# Reshaping a minibinder against a phosphoribulokinase/uridine kinase domain

The surface this binder covers is mostly β-strand, bordered by helix and loop residues, with both charged and hydrophobic side chains exposed. It belongs to a phosphoribulokinase/uridine kinase domain-containing protein from the Bacteroidota/Chlorobiota group.

Target sequence: MLGDILLITEKHRAAAAVILKHILKNKKERMIVGISGESGSGKTELAHALAKLLRKEDIFAKPLHTDNYYKTHPLERREWRTEHGIENVVGPDEYDWDAIQKNIDDFKKAKISEMPCVDLVTEQVDRLITNFGEVDMLIVDGLYAIKAGEIDLRIFIELTYLETKEKHTKDARGKEVMDEVRWATLAQEHKMVQLLKPMADLLITKNYAVHGQPGQASR

Starting 64-residue minibinder: MKFEIKKRGNVYRLYDAFTDELVLYFFYNEKKGKYYFYDEDDYPNYFDSLEEILELVDEYRRRQ

The two are predicted to dock like this:
């Protein structure tokens, strides 16, 4: 996402290479890959690494970031959560799934489509117009991404917010601020994201190894 | 050319989706129901659809 620093390392590239083999083995026109996991688990890094490998295979993959589809505006989300109770609000219901599914359907039909695009620097919401007729594959990523319909390959990253603790706290030597609202949010996200793990076709372990797992409803 | 467009209100930014290069700034006139951009002489050029602009830009860039 804009404003985020992506640190793509060898583990992300290695996992992406294994995922690429699964994609190529299961060749499908207009394939959709879903990547779910908790905040800080490397979803975006993995998606980017995979997209780069796919491009070398002459497959143009376009990301669909579900973080752009919150029902609440970025500037109002924290207050909305605290006002209505973090345990009541945080979860898949925070997202506009109708909009997500519409954009996925537009991809399947190779249409020109309009998606929300949050500018992380300005926190304003732009509209991104994409010609899905020019896109070979869709990579849907986010906390609950694999919940979406039409996903052909569901990937779940097992790293939790506890194993990535350093990504969620301020520098203790500089200015340590424990953000209790942020921690409560991460804990609730953990509960809700982990419910999706049984749906995954591939698990990315805490060491970033790739393991197969048949999904309950399909694979 | 693979395209992406970012819009905010009636202001549109056309990008090359492969290179992330900004290709064209253009606008929508709500009263006319048309898209437009200014040529090098500052005259507005009007179009009925996004597709017309995309085709024009694609043809121009192919000739480069």
């Amino acid at each position: 996402m804009l404003g985020d620093i992506l640190l793509i390392t060898e583990k992300h590239r290695a996992a992406a290479a294994v995922i690429l083999k699964h994609i190529l083995k299961n060749k499908k026109e207009r394939m959709i890959v879903g990547i779910s996991g908790e905040s800080g688990s490397g979803k975006t890094e993995l998606a980017h690494a995979l997209a780069k490998l796919l491009r070398k295979e002459d497959i143009f993959a376009k990301p669909l970031h579900t973080d752009n589809y919150y029902k609440t505006h970025p500037l109002e989300r924290r207050e909305w959560r605290t006002e209505h109770g973090i345990e009541n609000v945080v979860g898949p219901d925070e997202y506009d799934w109708d909009a997500i599914q519409k954009n996925i359907d537009d991809f399947k039909k190779a249409k020109i489509s309009e998606m929300p695009c949050v500018d992380l620097v300005t926190e304003q919401v732009d509209r991104l117009i994409t010609n899905f007729g020019e896109v070979d594959m869709l990579i849907v990523d986010g906390l609950y991404a694999i919940k979406a319909g039409e996903i052909d390959l569901r990937i779940f990253i097992e790293l939790t917010y506890l194993e990535t603790k350093e990504k969620h706290t301020k520098d203790a030597r500089g200015k340590e601020v424990m953000d209790e609202v942020r921690w409560a949010t991460l804990a609730q996200e953990h509960k809700m994201v982990q419910l999706l793990k049984p749906m995954a076709d591939l698990l990315i372990t805490k060491n970033y190894a790739v393991h197969g797992q048949p999904g309950q409803a399909s694979r | 050319m693979k395209f992406e467009i970012k819009k905010r209100g009636n202001v549109y930014r056309l990008y090359d989706a492969f290179t992330d290069e900004l290709v064209l700034y253009f606008f929508y006139n709500e009263k006319k129901g048309k898209y437009y951009f200014y040529d090098e002489d500052d005259y507005p050029n009007y179009f009925d659809s996004l597709e017309e602009i995309l085709e024009l830009v694609d043809e121009y860039r192919r000739r480069q």

All structures and binding effects here come from computation rather than experiment. Each variant is built on and compared with the best design so far, called the template. The first template is the starting design, which the model cannot place reliably on the target.

## p.Lys7Arg

Binder Lys7, in the first strand and with no assignable partners yet, becomes arginine. The change is predicted to be tolerated, without benefit. The charge is the same, the placement remains uncertain, and the template stays.

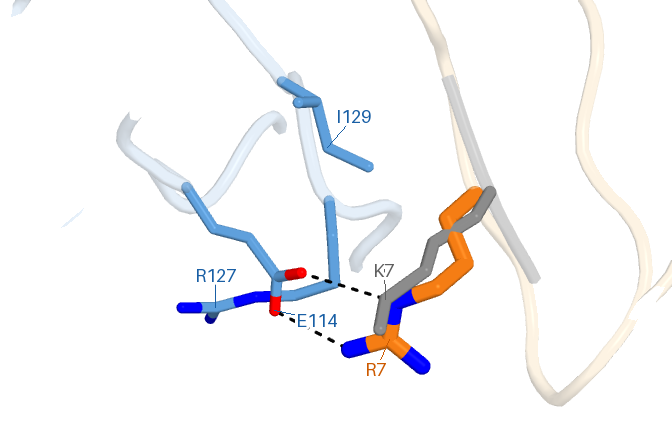
Close-up of p.Lys7Arg, with the old side chain gray, the new one orange, and target Glu114, Arg127 and Ile129 blue. These views use one predicted model apiece and draw its polar contacts as dashes; a bond that most other predictions lack is treated as absent in the text.

## p.Arg8Tyr

Next along the binder strand, Arg8, also without defined contacts, becomes tyrosine. Predicted binding is weaker. Neither design docks convincingly, so no contacts explain the difference.

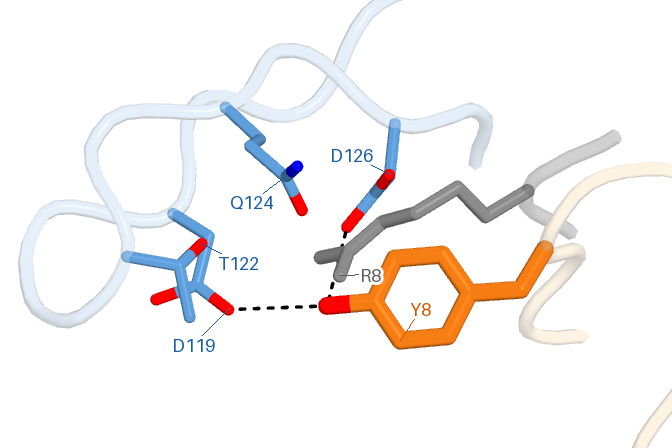
p.Arg8Tyr with target Asp119, Thr122, Gln124 and Asp126.

## p.Lys2Val + p.Lys7Glu + p.Arg13Tyr + p.Leu50Val

These changes span the binder's opening loop, first two strands and helix, where contacts are still undefined. Together they are expected to hurt. The complex stays unresolved, and no single change can be blamed.

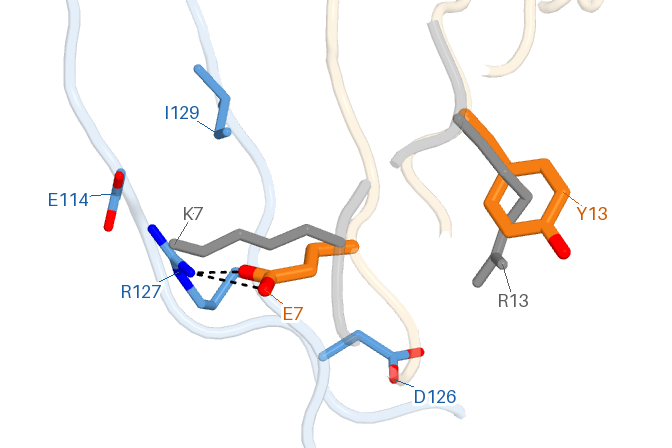
p.Lys7Glu and p.Arg13Tyr with target Glu114, Asp126, Arg127 and Ile129.

## p.Phe3Trp + p.Ile5Val + p.Lys7Phe + p.Arg8Pro

This variant rewrites much of the unplaced template's first strand. By the model, it is less likely to bind. It finds no reliable position either; proline may disturb the strand, but its effect is not isolated.

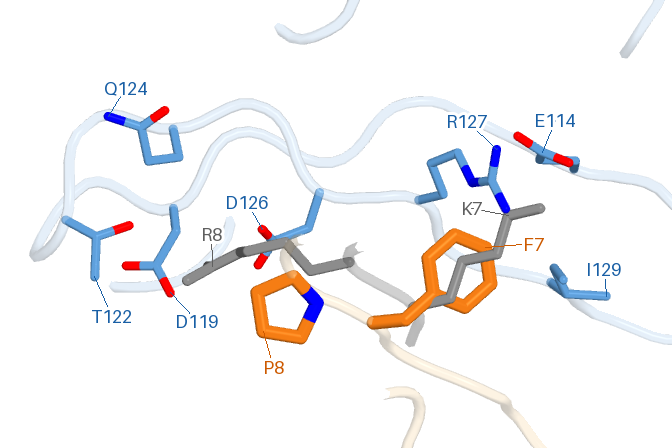
p.Lys7Phe and p.Arg8Pro with target residues including Glu114, Asp119, Asp126 and Arg127.

## p.Phe3Trp

Binder Phe3, with no known partners, now becomes tryptophan on its own. This is predicted to be advantageous, and it becomes the template. A defined complex appears, with Trp3 against target Ile112, Ile129 and Asn131. The larger ring probably covers this patch well enough to anchor the strand.

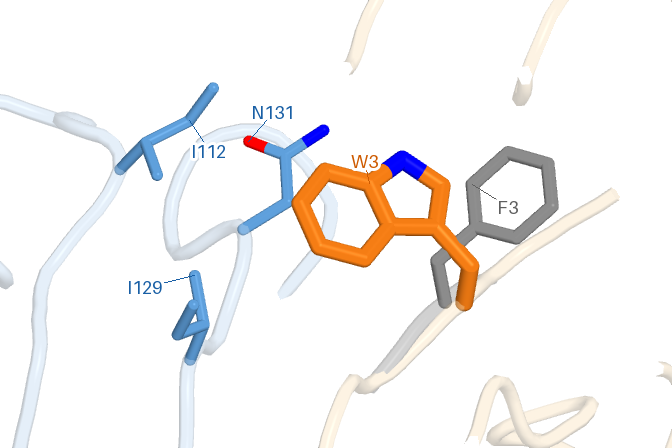
p.Phe3Trp with target Ile112, Ile129 and Asn131.

## p.Lys2Ala + p.Lys6Glu

Binder Lys2 rests against target Phe60 and Glu134, while binder Lys6 forms a salt bridge with target Asp126. Replacing both is predicted to be severely damaging, and the defined placement disappears. Glutamate beside Asp126 plausibly turns attraction into repulsion, although the changes are not separated here.

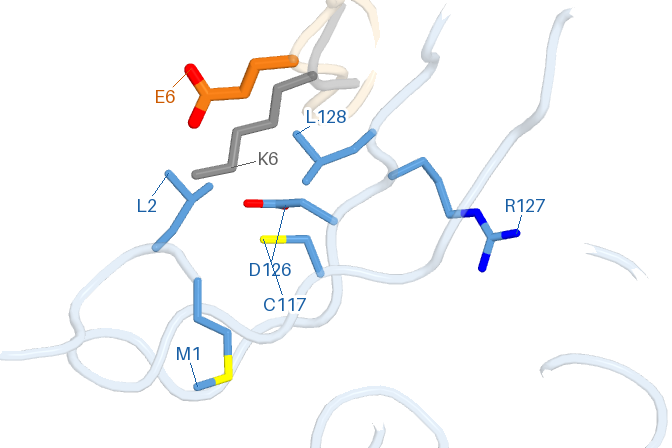
p.Lys6Glu with target residues including Cys117, Asp126 and Leu128.

## p.Met1Phe + p.Lys7Gln

Binder Met1 only grazes target Glu134. Binder Lys7 pairs its charge with target Glu114 and its backbone with that of target Arg127. Predicted binding is stronger, and both changes carry forward.

Phe1 finds no lasting partner. Gln7 loses the salt bridge but keeps the backbone bond and packing with Arg127, while binder Lys6 gains contact with target Leu128. The strand may settle better, though the contacts do not clearly explain the gain.

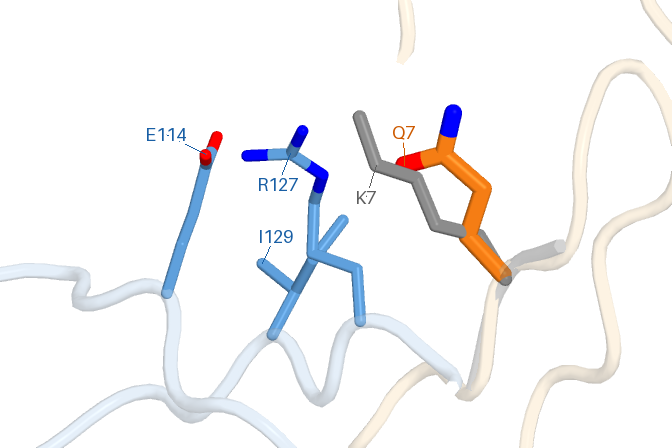
p.Lys7Gln with target Glu114, Arg127 and Ile129.

## p.Arg8Phe

Binder Arg8 makes salt bridges to target Asp119 and Asp126, hydrogen-bonds to Thr122, and lies against Gln124 and Asp126. Phenylalanine here is predicted to destabilize the complex greatly. The ring keeps the packing but none of the polar bonds, suggesting that this acidic patch needs arginine's charged tip.

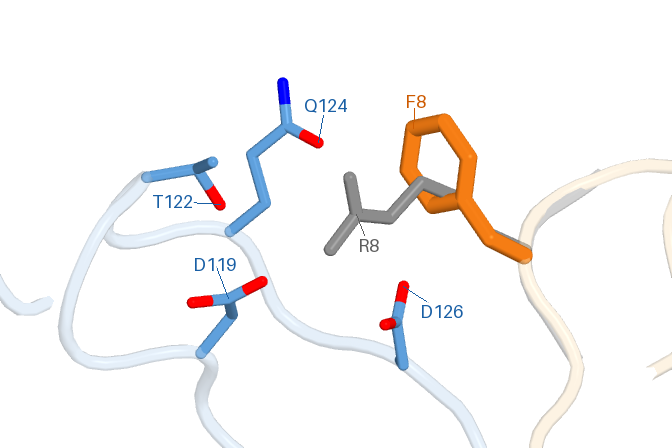
p.Arg8Phe with target Asp119, Thr122, Gln124 and Asp126.

## p.Arg8Tyr + p.Phe18Ile

Binder Arg8 holds that same network, and binder Phe18, in a loop, meets target Arg55 through packing and a backbone hydrogen bond. The pair of changes is expected to hurt.

Tyr8 hydrogen-bonds to target Gln124 but forms no salt bridges, and binder Arg13 loses its own to Asp126. Ile18 keeps the backbone bond and leans on target Phe60. Lost charge pairing is the likeliest cause, with the isoleucine's share unknown.

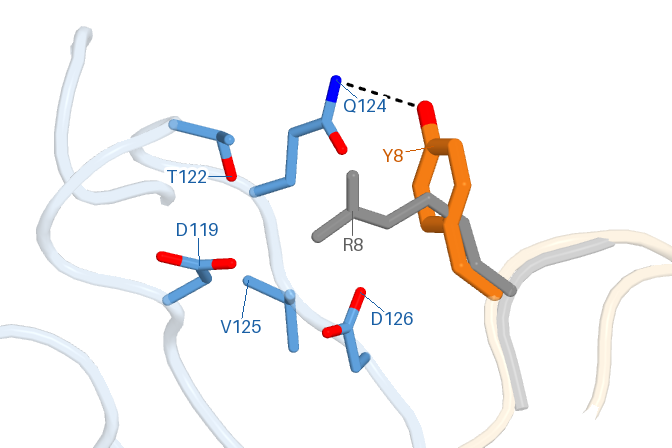
p.Arg8Tyr with target Asp119, Thr122, Gln124, Val125 and Asp126.

## p.Ala17Leu

Ala17, in the same binder loop, touches target Phe60. Leucine is predicted to stabilize the complex and joins the template. It contacts the same ring, while binder Lys2 loses contact with it. The longer aliphatic side chain probably buries Phe60 more fully than a methyl group can.

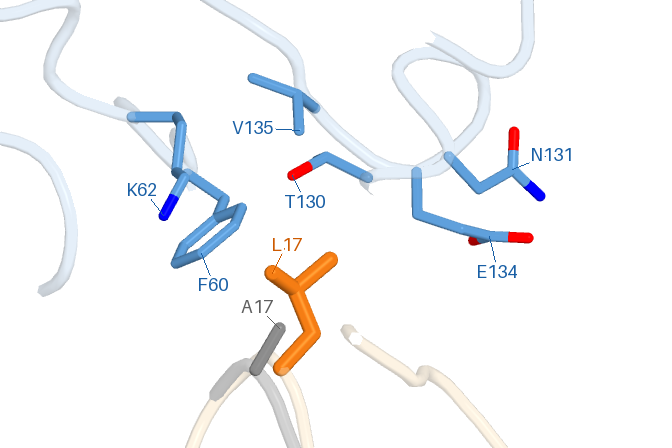
p.Ala17Leu with target residues including Phe60, Lys62 and Thr130.

## p.Glu4Val + p.Ile5Phe

Binder Glu4 forms a salt bridge with target Lys62, hydrogen-bonds to Thr130, and touches Leu128 and Thr130. Binder Ile5 lies against target Ile129, their backbones hydrogen-bonded. Predicted binding is far weaker with both replaced, and the model no longer places the binder reliably. Lost polar bonds, a bulky ring disrupting strand pairing, or both could be responsible.

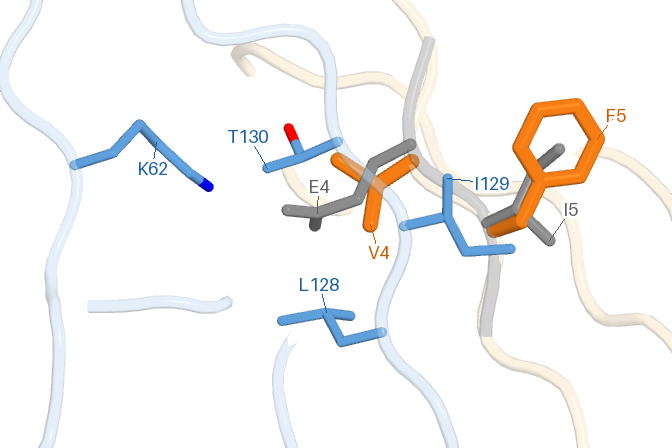
p.Glu4Val and p.Ile5Phe with target Lys62, Leu128, Ile129 and Thr130.

## p.Glu4His

Here only binder Glu4, the partner of target Lys62 and Thr130, changes. Histidine is predicted to be strongly damaging. It preserves the packing and hydrogen-bonds to Lys62, but the salt bridge and Thr130 hydrogen bond go, as does binder Lys2's salt bridge to target Glu134. A largely neutral ring seems a poor substitute for a carboxylate.

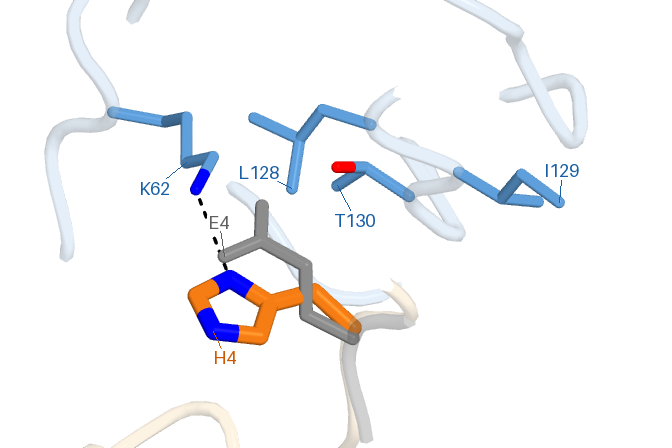
p.Glu4His with target Lys62, Leu128, Ile129 and Thr130.

## p.Lys6Leu

Binder Lys6 currently lies against target Leu128. With leucine, the design is less likely to bind, by the model. Leu6 touches target Cys117, Asp126 and Leu128, while binder Glu4 loses its packing against Thr130. The added contact may not repay the loss of positive charge near Asp126.

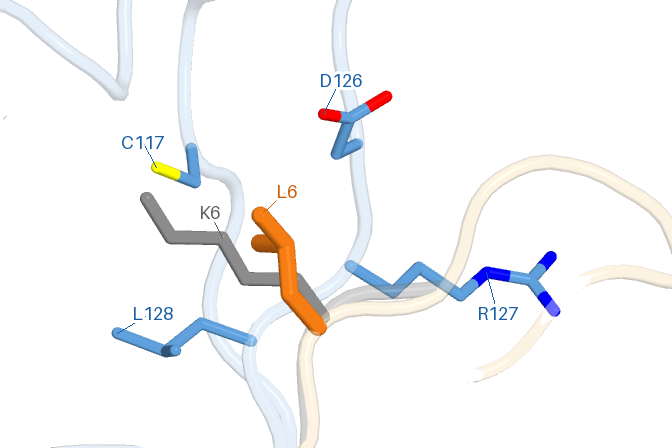
p.Lys6Leu with target Cys117, Asp126, Arg127 and Leu128.

## p.Phe18Lys

In this template, binder Phe18 contacts target Phe60 and makes a backbone hydrogen bond to Arg55. Lysine is expected to hurt. Both interactions persist, and binder Lys6 shifts from target Leu128 to Asp126, so the contacts offer no clear explanation.

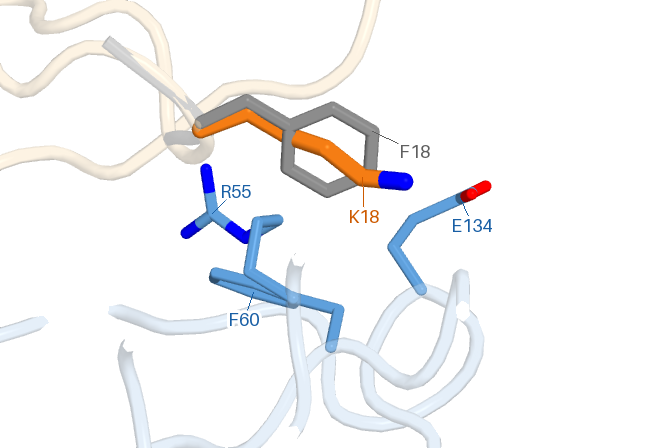
p.Phe18Lys with target Arg55, Phe60 and Glu134.

## p.Lys2Ala + p.Lys6Leu + p.Asp20Gly + p.Leu22Phe

Binder Lys2 has a salt bridge to target Glu134, and binder Lys6 touches target Leu128; the binder's loop residues Asp20 and Leu22 have no persistent target partners. The combination is predicted to be advantageous and becomes the template.

Ala2 still touches Glu134 without the salt bridge, Leu6 meets target Cys117 and Leu128, and binder Glu4 again loses packing against Thr130. Gly20 and Phe22 remain unengaged. Because p.Lys6Leu alone is unfavorable, the gain seems to depend on its companions, perhaps through the binder's own conformation.

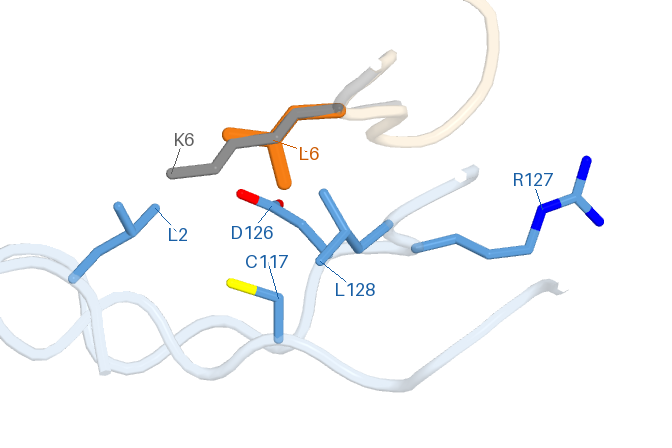
p.Lys6Leu with target Leu2, Cys117, Asp126, Arg127 and Leu128.

## p.Glu4Arg + p.Arg8Ser

Binder Glu4 pairs with target Lys62, and binder Arg8 with target Asp119 and Asp126. Changing both is predicted to destabilize the complex severely, leaving no trustworthy placement. Arg4 would probably repel Lys62, while serine is too short and uncharged to replace arginine at the aspartates.

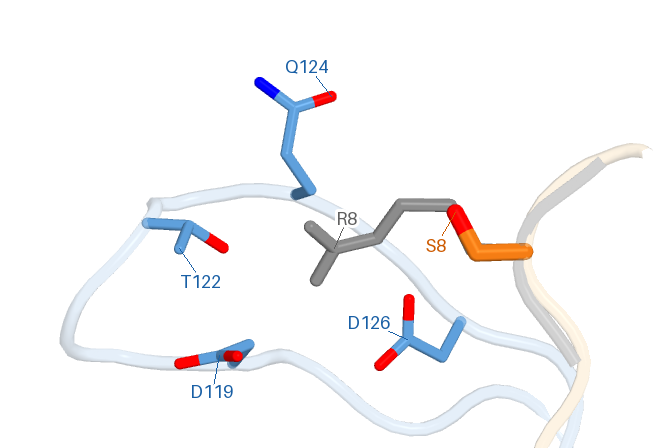
p.Arg8Ser, laid onto the earlier design's pose, with target Asp119, Thr122, Gln124 and Asp126.

## p.Glu4Val

Valine alone now replaces binder Glu4, which bonds to target Lys62 and Thr130 and touches Leu128. Predicted binding is much weaker. Val4 retains only the Leu128 contact, though binder Trp3 now reaches Thr130. As with histidine, the missing carboxylate is the likely problem.

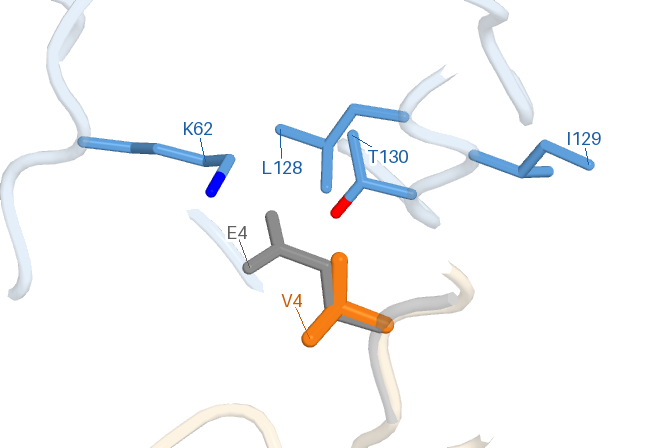
p.Glu4Val with target Lys62, Leu128, Ile129 and Thr130.

## p.Phe18Lys + p.Phe26Met

Binder Phe18 sits against target Phe60, whereas Phe26, in the binder's third strand, makes no sustained target contact. The pair is predicted to be tolerated with no clear gain, so the template stands.

Lys18 keeps the Phe60 contact and makes a backbone hydrogen bond to target Arg55, while binder Leu17 gains contact with target Lys62 and Thr130. This may offset lysine's earlier cost, but the template and accompanying change also differ.

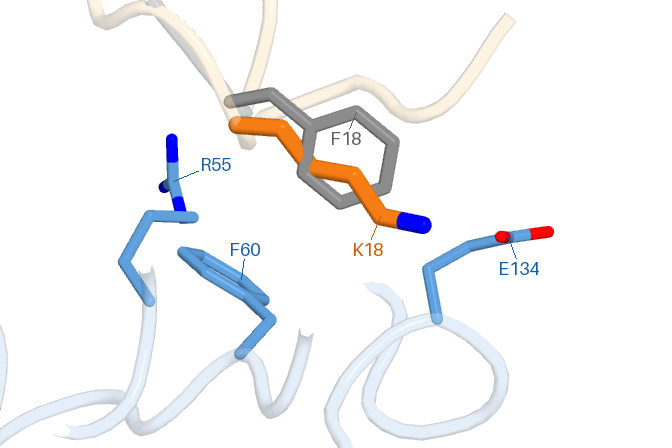
p.Phe18Lys with target Arg55, Phe60 and Glu134.

## The resulting design

The best design carries p.Met1Phe + p.Lys2Ala + p.Phe3Trp + p.Lys6Leu + p.Lys7Gln + p.Ala17Leu + p.Asp20Gly + p.Leu22Phe. Its predicted binding is far stronger than the start's, and its interface is modelled with confidence.

Final sequence: FAWEILQRGNVYRLYDLFTGEFVLYFFYNEKKGKYYFYDEDDYPNYFDSLEEILELVDEYRRRQ

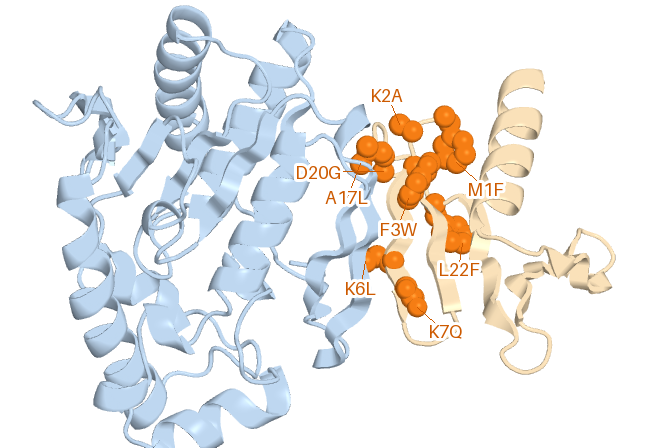
The whole final complex, with the target pale blue, the binder pale orange, and side chains that differ from the start as orange spheres.

## What this target wants

The predictions favor a binder strand that pairs with the target's, through the backbones of binder Ile5 and Gln7 against target Ile129 and Arg127. Along it they favor tryptophan at position 3 over target Ile112 and Ile129, glutamate at 4 for target Lys62 and Thr130, and arginine at 8 for target Asp119 and Asp126, the latter also met by binder Arg13. In the loop, binder Leu17 and Phe18 give target Phe60 hydrophobic cover.

Binder position 7 appears not to need a charge, and the effects of leucine at 6 and lysine at 18 depend on context. The predictions argue most strongly against removing the charges at positions 4 and 8, even where packing survives. Glutamate at 6 and a bulky ring at 5 also look risky, though each appears only alongside another change.